# Fitting a minibinder to a hydrolase-like protein

How can a small helical protein grip a surface where greasy side chains lie among charged ones? This site, on an L-2-amino-thiazoline-4-carboxylic acid hydrolase-like protein from Actinomycetes, mixes methionine, leucine and aromatic rings with arginines and acids. A binder must shelter the oily groups without leaving buried polar atoms unpaired.

Target: MEVYRLWWLHDARWYQGVAARYGQDVANEINAEAMRFVATRVGKQVARAHGEPVTDAATLAKLYERCADIMFPNELRDGGVTALDDELLELTMRQNFAVVMVRMAGSLDGYQCPCTEIHAGWSDGLGVTLTENRATGCLRHGDPECRLLMRIAERRG

Starting binder: LILEIMDVMNQYGDAAAPKLSNEERMDKADEFGLLTLYAVESGSEEVSRAVLDEAEAQLAELRA

Folding the sequences together gives this model.
């Protein structure tokens, strides 16, 4: 865990260094690409441990939580992932450490959360195709929580 | 307690906007971020309480 604190500091300063030299739009793009790559790796790890195909939203919601637990300490998040039906899941978050940190640093206005890229990466790693992957609420825009919807593609076979 | 520390940090960020330079804000973000992560790593309510108290004290000083 000590190593996590130092790498978090490294990532935070890396983001700010890119933003200062090339603008926040470039920093956000690079951050989203990096997070997608890491999320795909984590999704593959969780899929291997799970050991069978993922075909429903309830299972995907549980595996999203496992992916999140690997990538982000549970104490730094206030929210969860819920299956709304067999194909649809919703992620909500009333507190998010990354948003808190960019707010402290004065970078909130230009910050773009990589959340949809992270969820796409997790699903790719888990072998799940999404037909919907979008934010419906955002802490950065004054909403009381972030809300995201993900829909699993229909099964074929 | 960790979520309470984060609530204080949000209030600090809002209060800091008209008072601190960008460099000062980044340095405070580093400081509070590392303290929060240390509290998480410790798994200790006593450590987490101490971090919360420090964050609240710094917020009060900033607002003064």
């Amino acid at each position: 865990m000590e190593v996590y604190r130092l790498w978090w500091l490294h990532d935070a300063r890396w983001y700010q260094g890119v933003a200062a030299r090339y603008g926040q739009d470039v920093a956000n793009e690079i951050n989203a690409e990096a997070m997608r790559f890491v999320a795909t790796r984590v999704g593959k790890q969780v899929a291997r441990a799970h050991g069978e195909p993922v075909t429903d939203a309830a299972t995907l919601a549980k595996l999203y939580e496992r992916c999140a637990d690997i990538m982000f300490p549970n104490e730094l998040r206030d929210g969860g992932v819920t299956a709304l039906d067999d194909e649809l899941l919703e992620l909500t978050m009333r507190q998010n450490f990354a948003v808190v940190m960019v707010r402290m640093a004065g970078s909130l206005d230009g910050y773009q959360c990589p959340c949809t890229e992270i969820h796409a990466g997790w699903s790719d790693g888990l072998g799940v195709t999404l037909t919907e992957n979008r934010a419906t609420g955002c802490l950065r825009h004054g909403d009381p929580e972030c809300r995201l919807l993900m829909r699993i593609a229909e099964r074929r076979g | 307690l960790i979520l309470e520390i984060m609530d204080v940090m949000n209030q600090y960020g809002d209060a800091a906007a008209p008072k601190l330079s960008n460099e000062e804000r980044m340095d405070k973000a580093d400081e509070f971020g590392l303290l929060t992560l240390y509290a998480v790593e410790s798994g200790s309510e006593e450590v987490s309480r101490a971090v919360l108290d420090e964050a609240e004290a710094q917020l009060a000083e900033l607002r003064a």

The structures and binding changes described here all come from computation, with nothing measured in the lab.

The 64-residue binder meets the target with its first two helices. Each mutant is made from the best design so far and compared with it, and its substitutions carry forward only if it wins.

## 1. D7T + L37F + Y38W

What happens with a threonine in helix 1 and two larger side chains in helix 2?

Prediction: Computed binding goes down. Thr7 keeps Asp7's hydrogen bond to target Gln95, and Phe37 adds target Leu76 to the leucine's contacts. However, Trp38 loses the tyrosine's packing against target Arg5, and binder Leu34 leaves target Trp8. These losses may outweigh the gain.

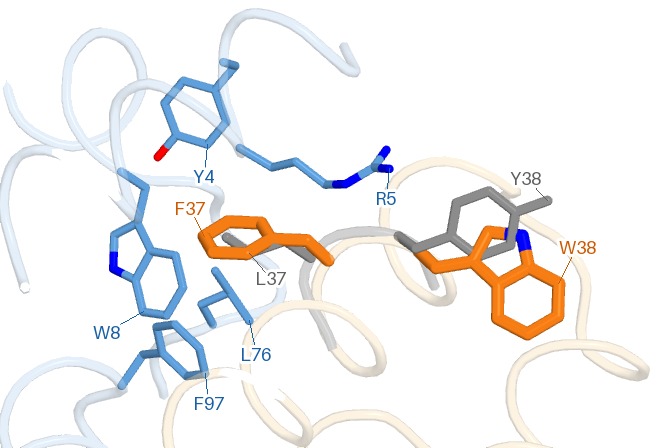
L37F and Y38W near target Arg5, Trp8, Leu76 and Phe97, with old side chains gray, new ones orange and target residues blue. Dashes in these pictures mark polar contacts in a single prediction; the description keeps to bonds found in a majority of the models.

## 2. R25S + G33V

How does helix 2 fare with a shorter residue at 25 and a branched one at 33?

Prediction: The mutant scores far below the starting design. Arg25 hydrogen-bonds to the backbone of target Arg103 and Met104, whereas Ser25 only rests against Ala105. Val33 packs on target Phe97 and Met101, which glycine hardly reached, but apparently cannot compensate.

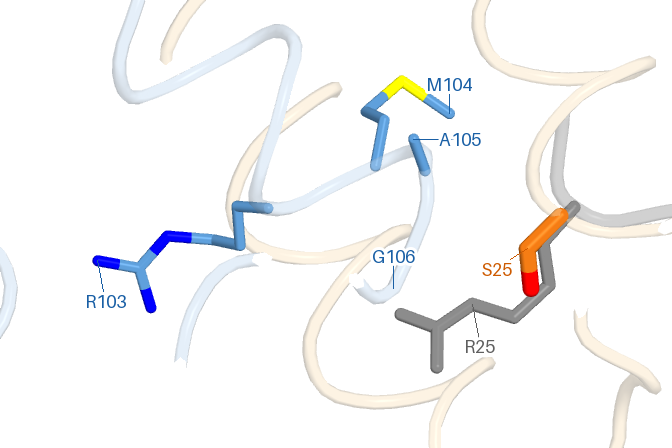
R25S beside target Arg103, Met104, Ala105 and Gly106.

## 3. A29W + E41I

What if helix 2 becomes more hydrophobic at two places?

Prediction: The pair is strongly deleterious in the model, which finds no reliable binding arrangement. Ala29 sat against target Met104 and Ala105, where tryptophan may not fit. Isoleucine also cannot replace Glu41's salt bridge to target Arg5.

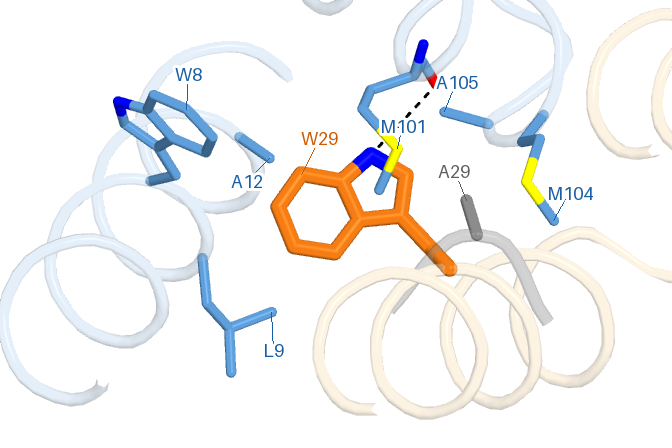
A29W near target Leu9, Met101, Met104 and Ala105.

## 4. M6Y + R25S + E41D

What comes of an aromatic ring in helix 1 and two shorter side chains in helix 2?

Prediction: Computed binding falls sharply. Tyr6 retains Met6's packing and adds a hydrogen bond to the backbone of target Leu76. Asp41 keeps the salt bridge to target Arg5 and bonds to the target's Met1 backbone. Ser25, again lacking arginine's backbone bonds, is the likeliest liability.

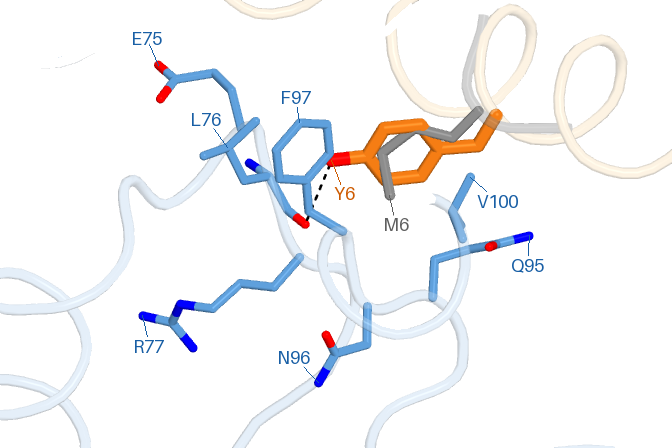
M6Y among target Leu76, Gln95, Phe97 and Val100.

## 5. R25I + L34V

How do two β-branched residues suit helix 2?

Prediction: Predicted affinity is much lower, and the binder has no dependable placement. Isoleucine's side chain cannot donate Arg25's hydrogen bonds, while valine has less reach than Leu34, which lay against target Arg5, Trp8 and Leu9. Either could be responsible.

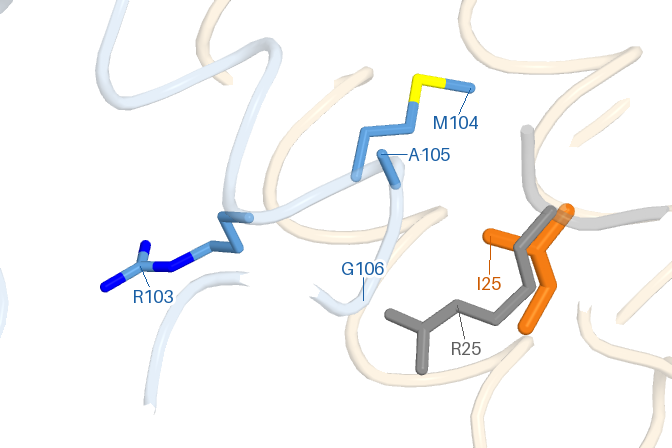
R25I beside target Arg103, Met104, Ala105 and Gly106.

## 6. M6R + M9L + A29Y

What follows from exchanging two helix 1 methionines and enlarging position 29?

Prediction: The mutant underperforms badly in silico, and the modelled complex is too uncertain to read. Arg6 brings charge to a spot bordered by target Leu76, Phe97 and Val100. Leu9 replaces a flexible chain that touched target Val100, Met101 and Met104, and Tyr29 may crowd the alanine's niche.

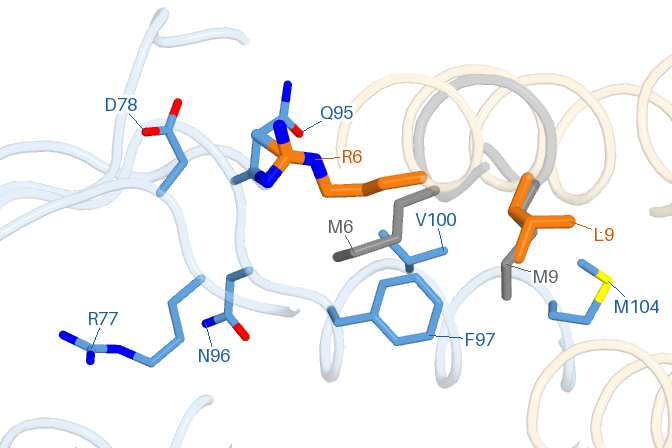
M6R and M9L near target Gln95, Phe97, Val100 and Met104.

## 7. M6Q + D27K

What do an amide in helix 1 and a charge reversal in helix 2 bring?

Prediction: Computed binding goes up, making this the best design so far. Gln6 preserves methionine's packing and hydrogen-bonds to the backbone of target Leu76, a residue that binder Ile2 now touches too. Lys27 gives up the salt bridge to target Arg13, so glutamine, similar in length to methionine but polar at its tip, is the more plausible contributor.

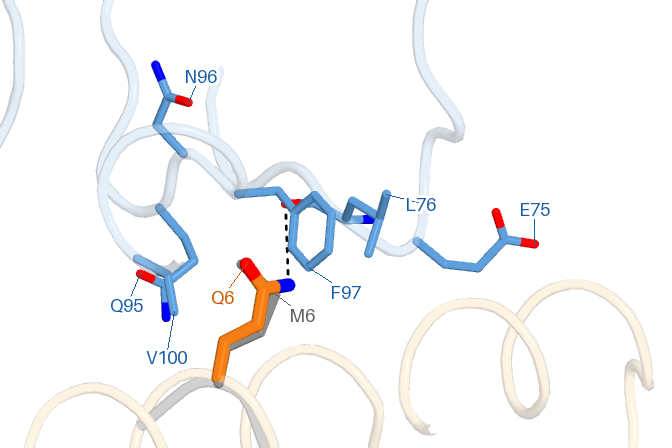
M6Q among target Leu76, Gln95, Phe97 and Val100.

## 8. D7Y + M26Q + A29I

How does the binder respond to larger residues at 7 and 29 and a more polar one at 26?

Prediction: It scores far below the best design so far, with no trustworthy docking. Asp7 had bonded to target Gln95, and Met26 had lain along target Arg13 and Gln16. Every enlargement of Ala29 has now accompanied an uncertain complex, suggesting tight space, though none was tested alone.

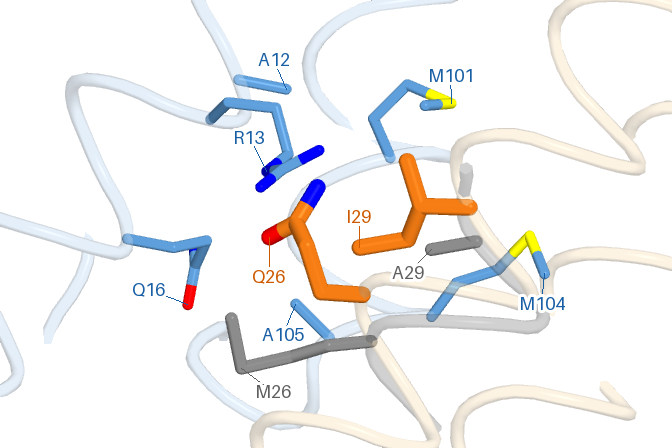
A29I and M26Q near target Arg13, Gln16, Met104 and Ala105.

## 9. L3Q + E23D + R25K

What about a polar residue in helix 1 and two charge-preserving substitutions in helix 2?

Prediction: Predicted affinity drops steeply. Gln3 largely lets go of target Asp78 and Gln95, where leucine packed, and binder Gln6 loses its backbone bond. Position 23 has no lasting target contact with either acid. Lys25 still touches target Ala105 and Gly106 but lacks arginine's backbone bonds, so charge alone seems insufficient.

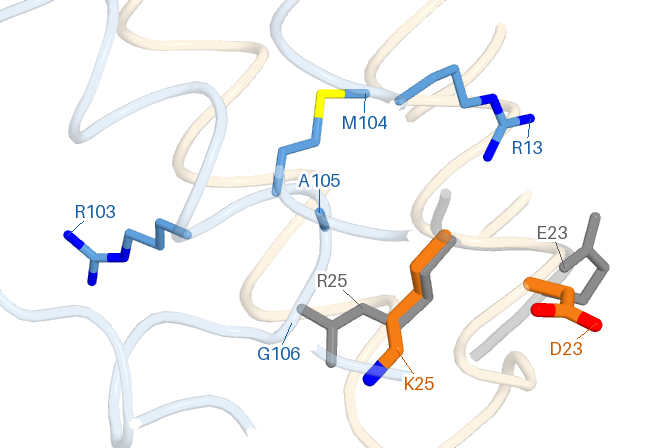
R25K and E23D with target Arg13, Arg103, Met104, Ala105 and Gly106.

## 10. L1M + N22Q + A55I

What is the effect of substitutions spread across the first residue, helix 2 and helix 3?

Prediction: The mutant outperforms the best design so far in silico and takes its place. Positions 1 and 55 stay clear of the target. Asn22 only grazed target Ala105, whereas the longer Gln22 hydrogen-bonds to target Ser107. That extra reach may explain the gain, although the other substitutions could act indirectly.

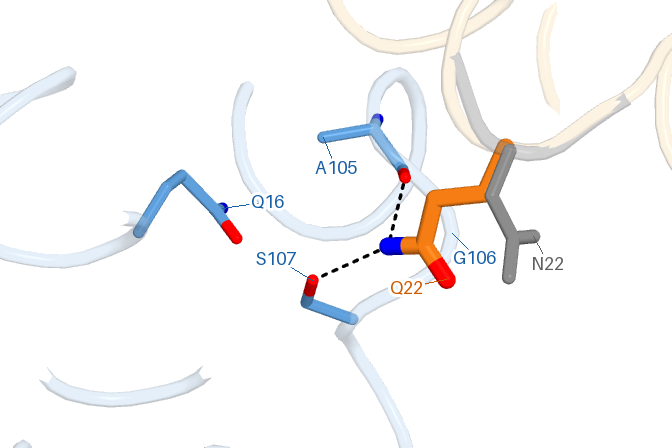
N22Q near target Gln16, Ala105, Gly106 and Ser107.

## 11. G13A + K27D

What happens when helix 1 gains a methyl group and position 27 reverts to aspartate?

Prediction: Predicted affinity is higher, and both substitutions carry forward. Ala13 packs against target Arg103 and Met104, which glycine only brushed, and alanine generally steadies a helix. Asp27 restores the salt bridge to target Arg13. Both could contribute.

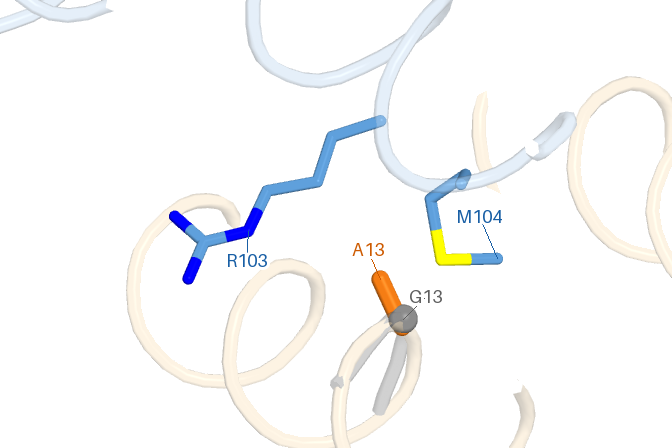
G13A against target Arg103 and Met104.

## 12. N10S + D14V + T36Y

How do two substitutions in helix 1 combine with a new ring in helix 2?

Prediction: Computed binding goes down a long way. Ser10 hydrogen-bonds to target Arg103 but gives up asparagine's packing, and Val14 loses the salt bridge to that arginine. Tyr36 extends beyond target Phe97 to Leu76 and bonds to Gln95, while binder Asp7 loses its own bond there. The new contacts seem a poor exchange.

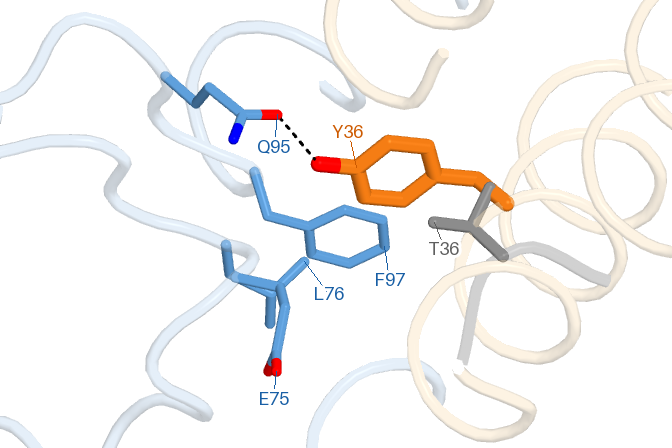
T36Y near target Glu75, Leu76, Gln95 and Phe97.

## 13. Q6L + A13Y + E41V

What if three positions take more hydrophobic side chains?

Prediction: The combination is predicted to be highly deleterious. Leu6 loses the bond to target Leu76 and the contact with Val100. Val41 still touches target Met1 but forfeits the bond to its backbone and the salt bridge to Arg5. Tyr13 touches the same residues as alanine, yet binder Arg25 loses both backbone bonds, perhaps through crowding.

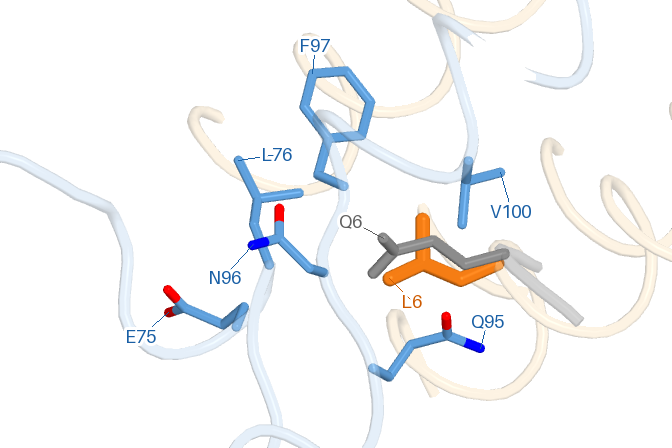
Q6L near target Leu76, Gln95, Phe97 and Val100.

## 14. Y12W + A13W + D14Q

How does helix 1 handle two tryptophans followed by a neutral amide?

Prediction: This mutant scores far below the best design so far. Trp12 packs on target Met104 as tyrosine did, while Trp13 keeps target Arg103 but loses Met104. Gln14 cannot form aspartate's salt bridge. The added bulk appears to offer little in return.

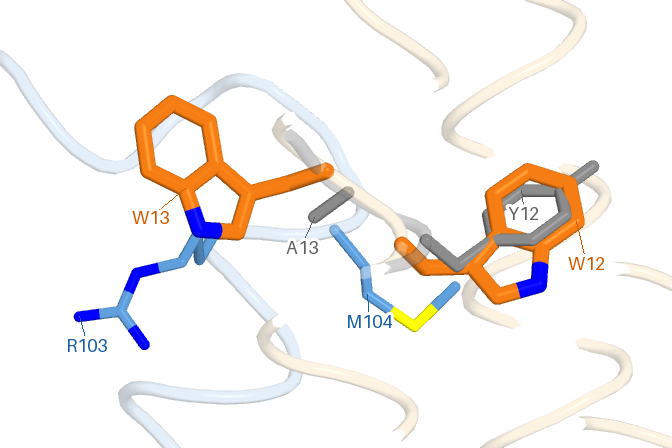
A13W and Y12W beside target Arg103 and Met104.

## 15. N10W + Y12M + D14A

What results from a ring at 10 and smaller side chains at 12 and 14?

Prediction: Predicted affinity is lower. Trp10 adds packing on target Val99, and its backbone bonds to target Arg103, but Ala14 loses the salt bridge. Met12 keeps contact with target Met104, while binder Met9 and Phe32 lose theirs. The missing charge and thinner packing probably both matter.

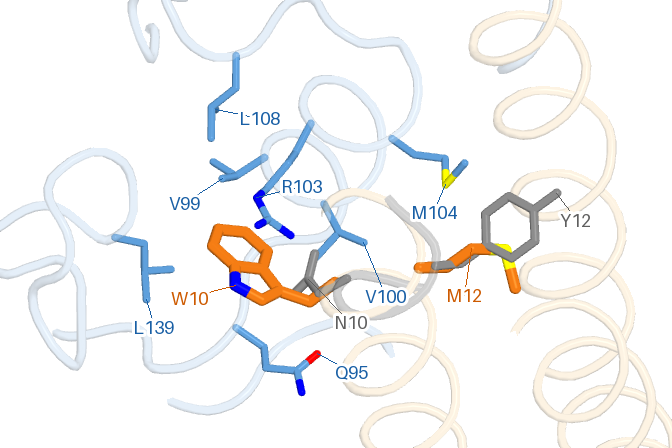
N10W and Y12M near target Val99, Val100, Arg103 and Met104.

## 16. F32N + L34K

What happens when two hydrophobic residues in helix 2 turn polar?

Prediction: The mutant underperforms by a wide margin in silico. Asn32 still touches target Met104, though with less nonpolar surface than phenylalanine. Lys34 abandons target Trp8 and Leu9 and scarcely reaches Arg5, whose like charge may repel it. Binder Arg25 also loses a backbone bond.

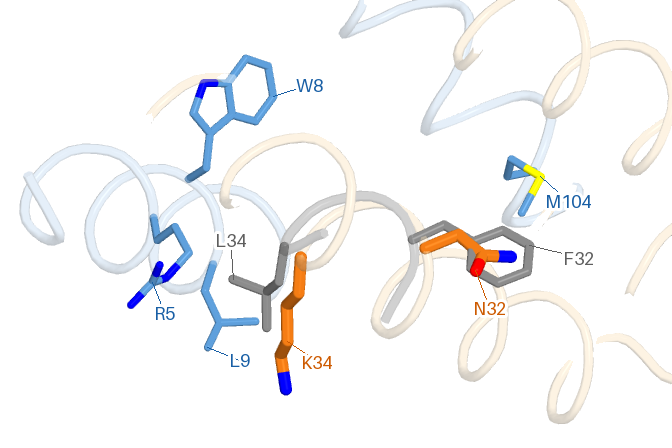
L34K and F32N near target Arg5, Trp8, Leu9 and Met104.

## What this target wants

The best design overall is mutant 11, which carries L1M + M6Q + G13A + N22Q + A55I. It has a confidently modelled interface and predicted binding far above that of the starting design.

Final binder: MILEIQDVMNQYADAAAPKLSQEERMDKADEFGLLTLYAVESGSEEVSRAVLDEIEAQLAELRA

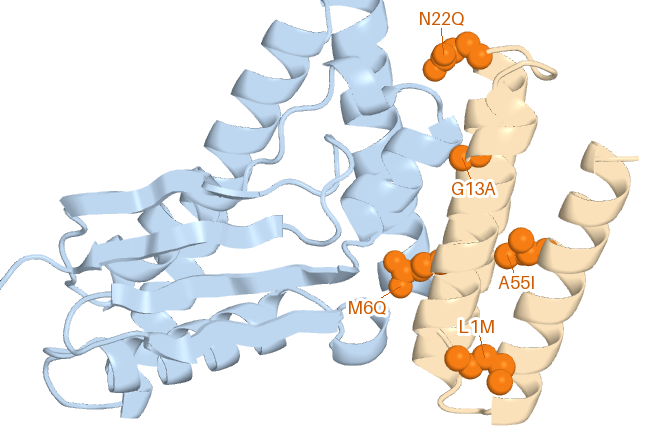
The final complex, with the target pale blue, the binder pale orange and the side chains that differ from the start shown as orange spheres.

Because substitutions always came in groups, preferences at single positions are inferences. The predictions favor hydrophobic cover from binder Met9, Tyr12 and Phe32 around target Met104, and from Leu34 and Leu37 around target Trp8. They favor small residues at 13 and 29, with alanine serving at both.

Polar groups in the binder do best with the reach to meet a partner. Arg25 bonds to the backbone of target Arg103 and Met104, Gln6 to that of Leu76, and Gln22, in the final model, to that of Ala105. Acids face the target's arginines: binder Asp14 pairs with Arg103, Asp27 and Asp30 with Arg13, and Glu41 with Arg5.

The predictions argue against replacing binder Arg25, even with lysine, adding bulk at 13 or 29, removing the acid at 14 or 41, and shortening or charging Leu34.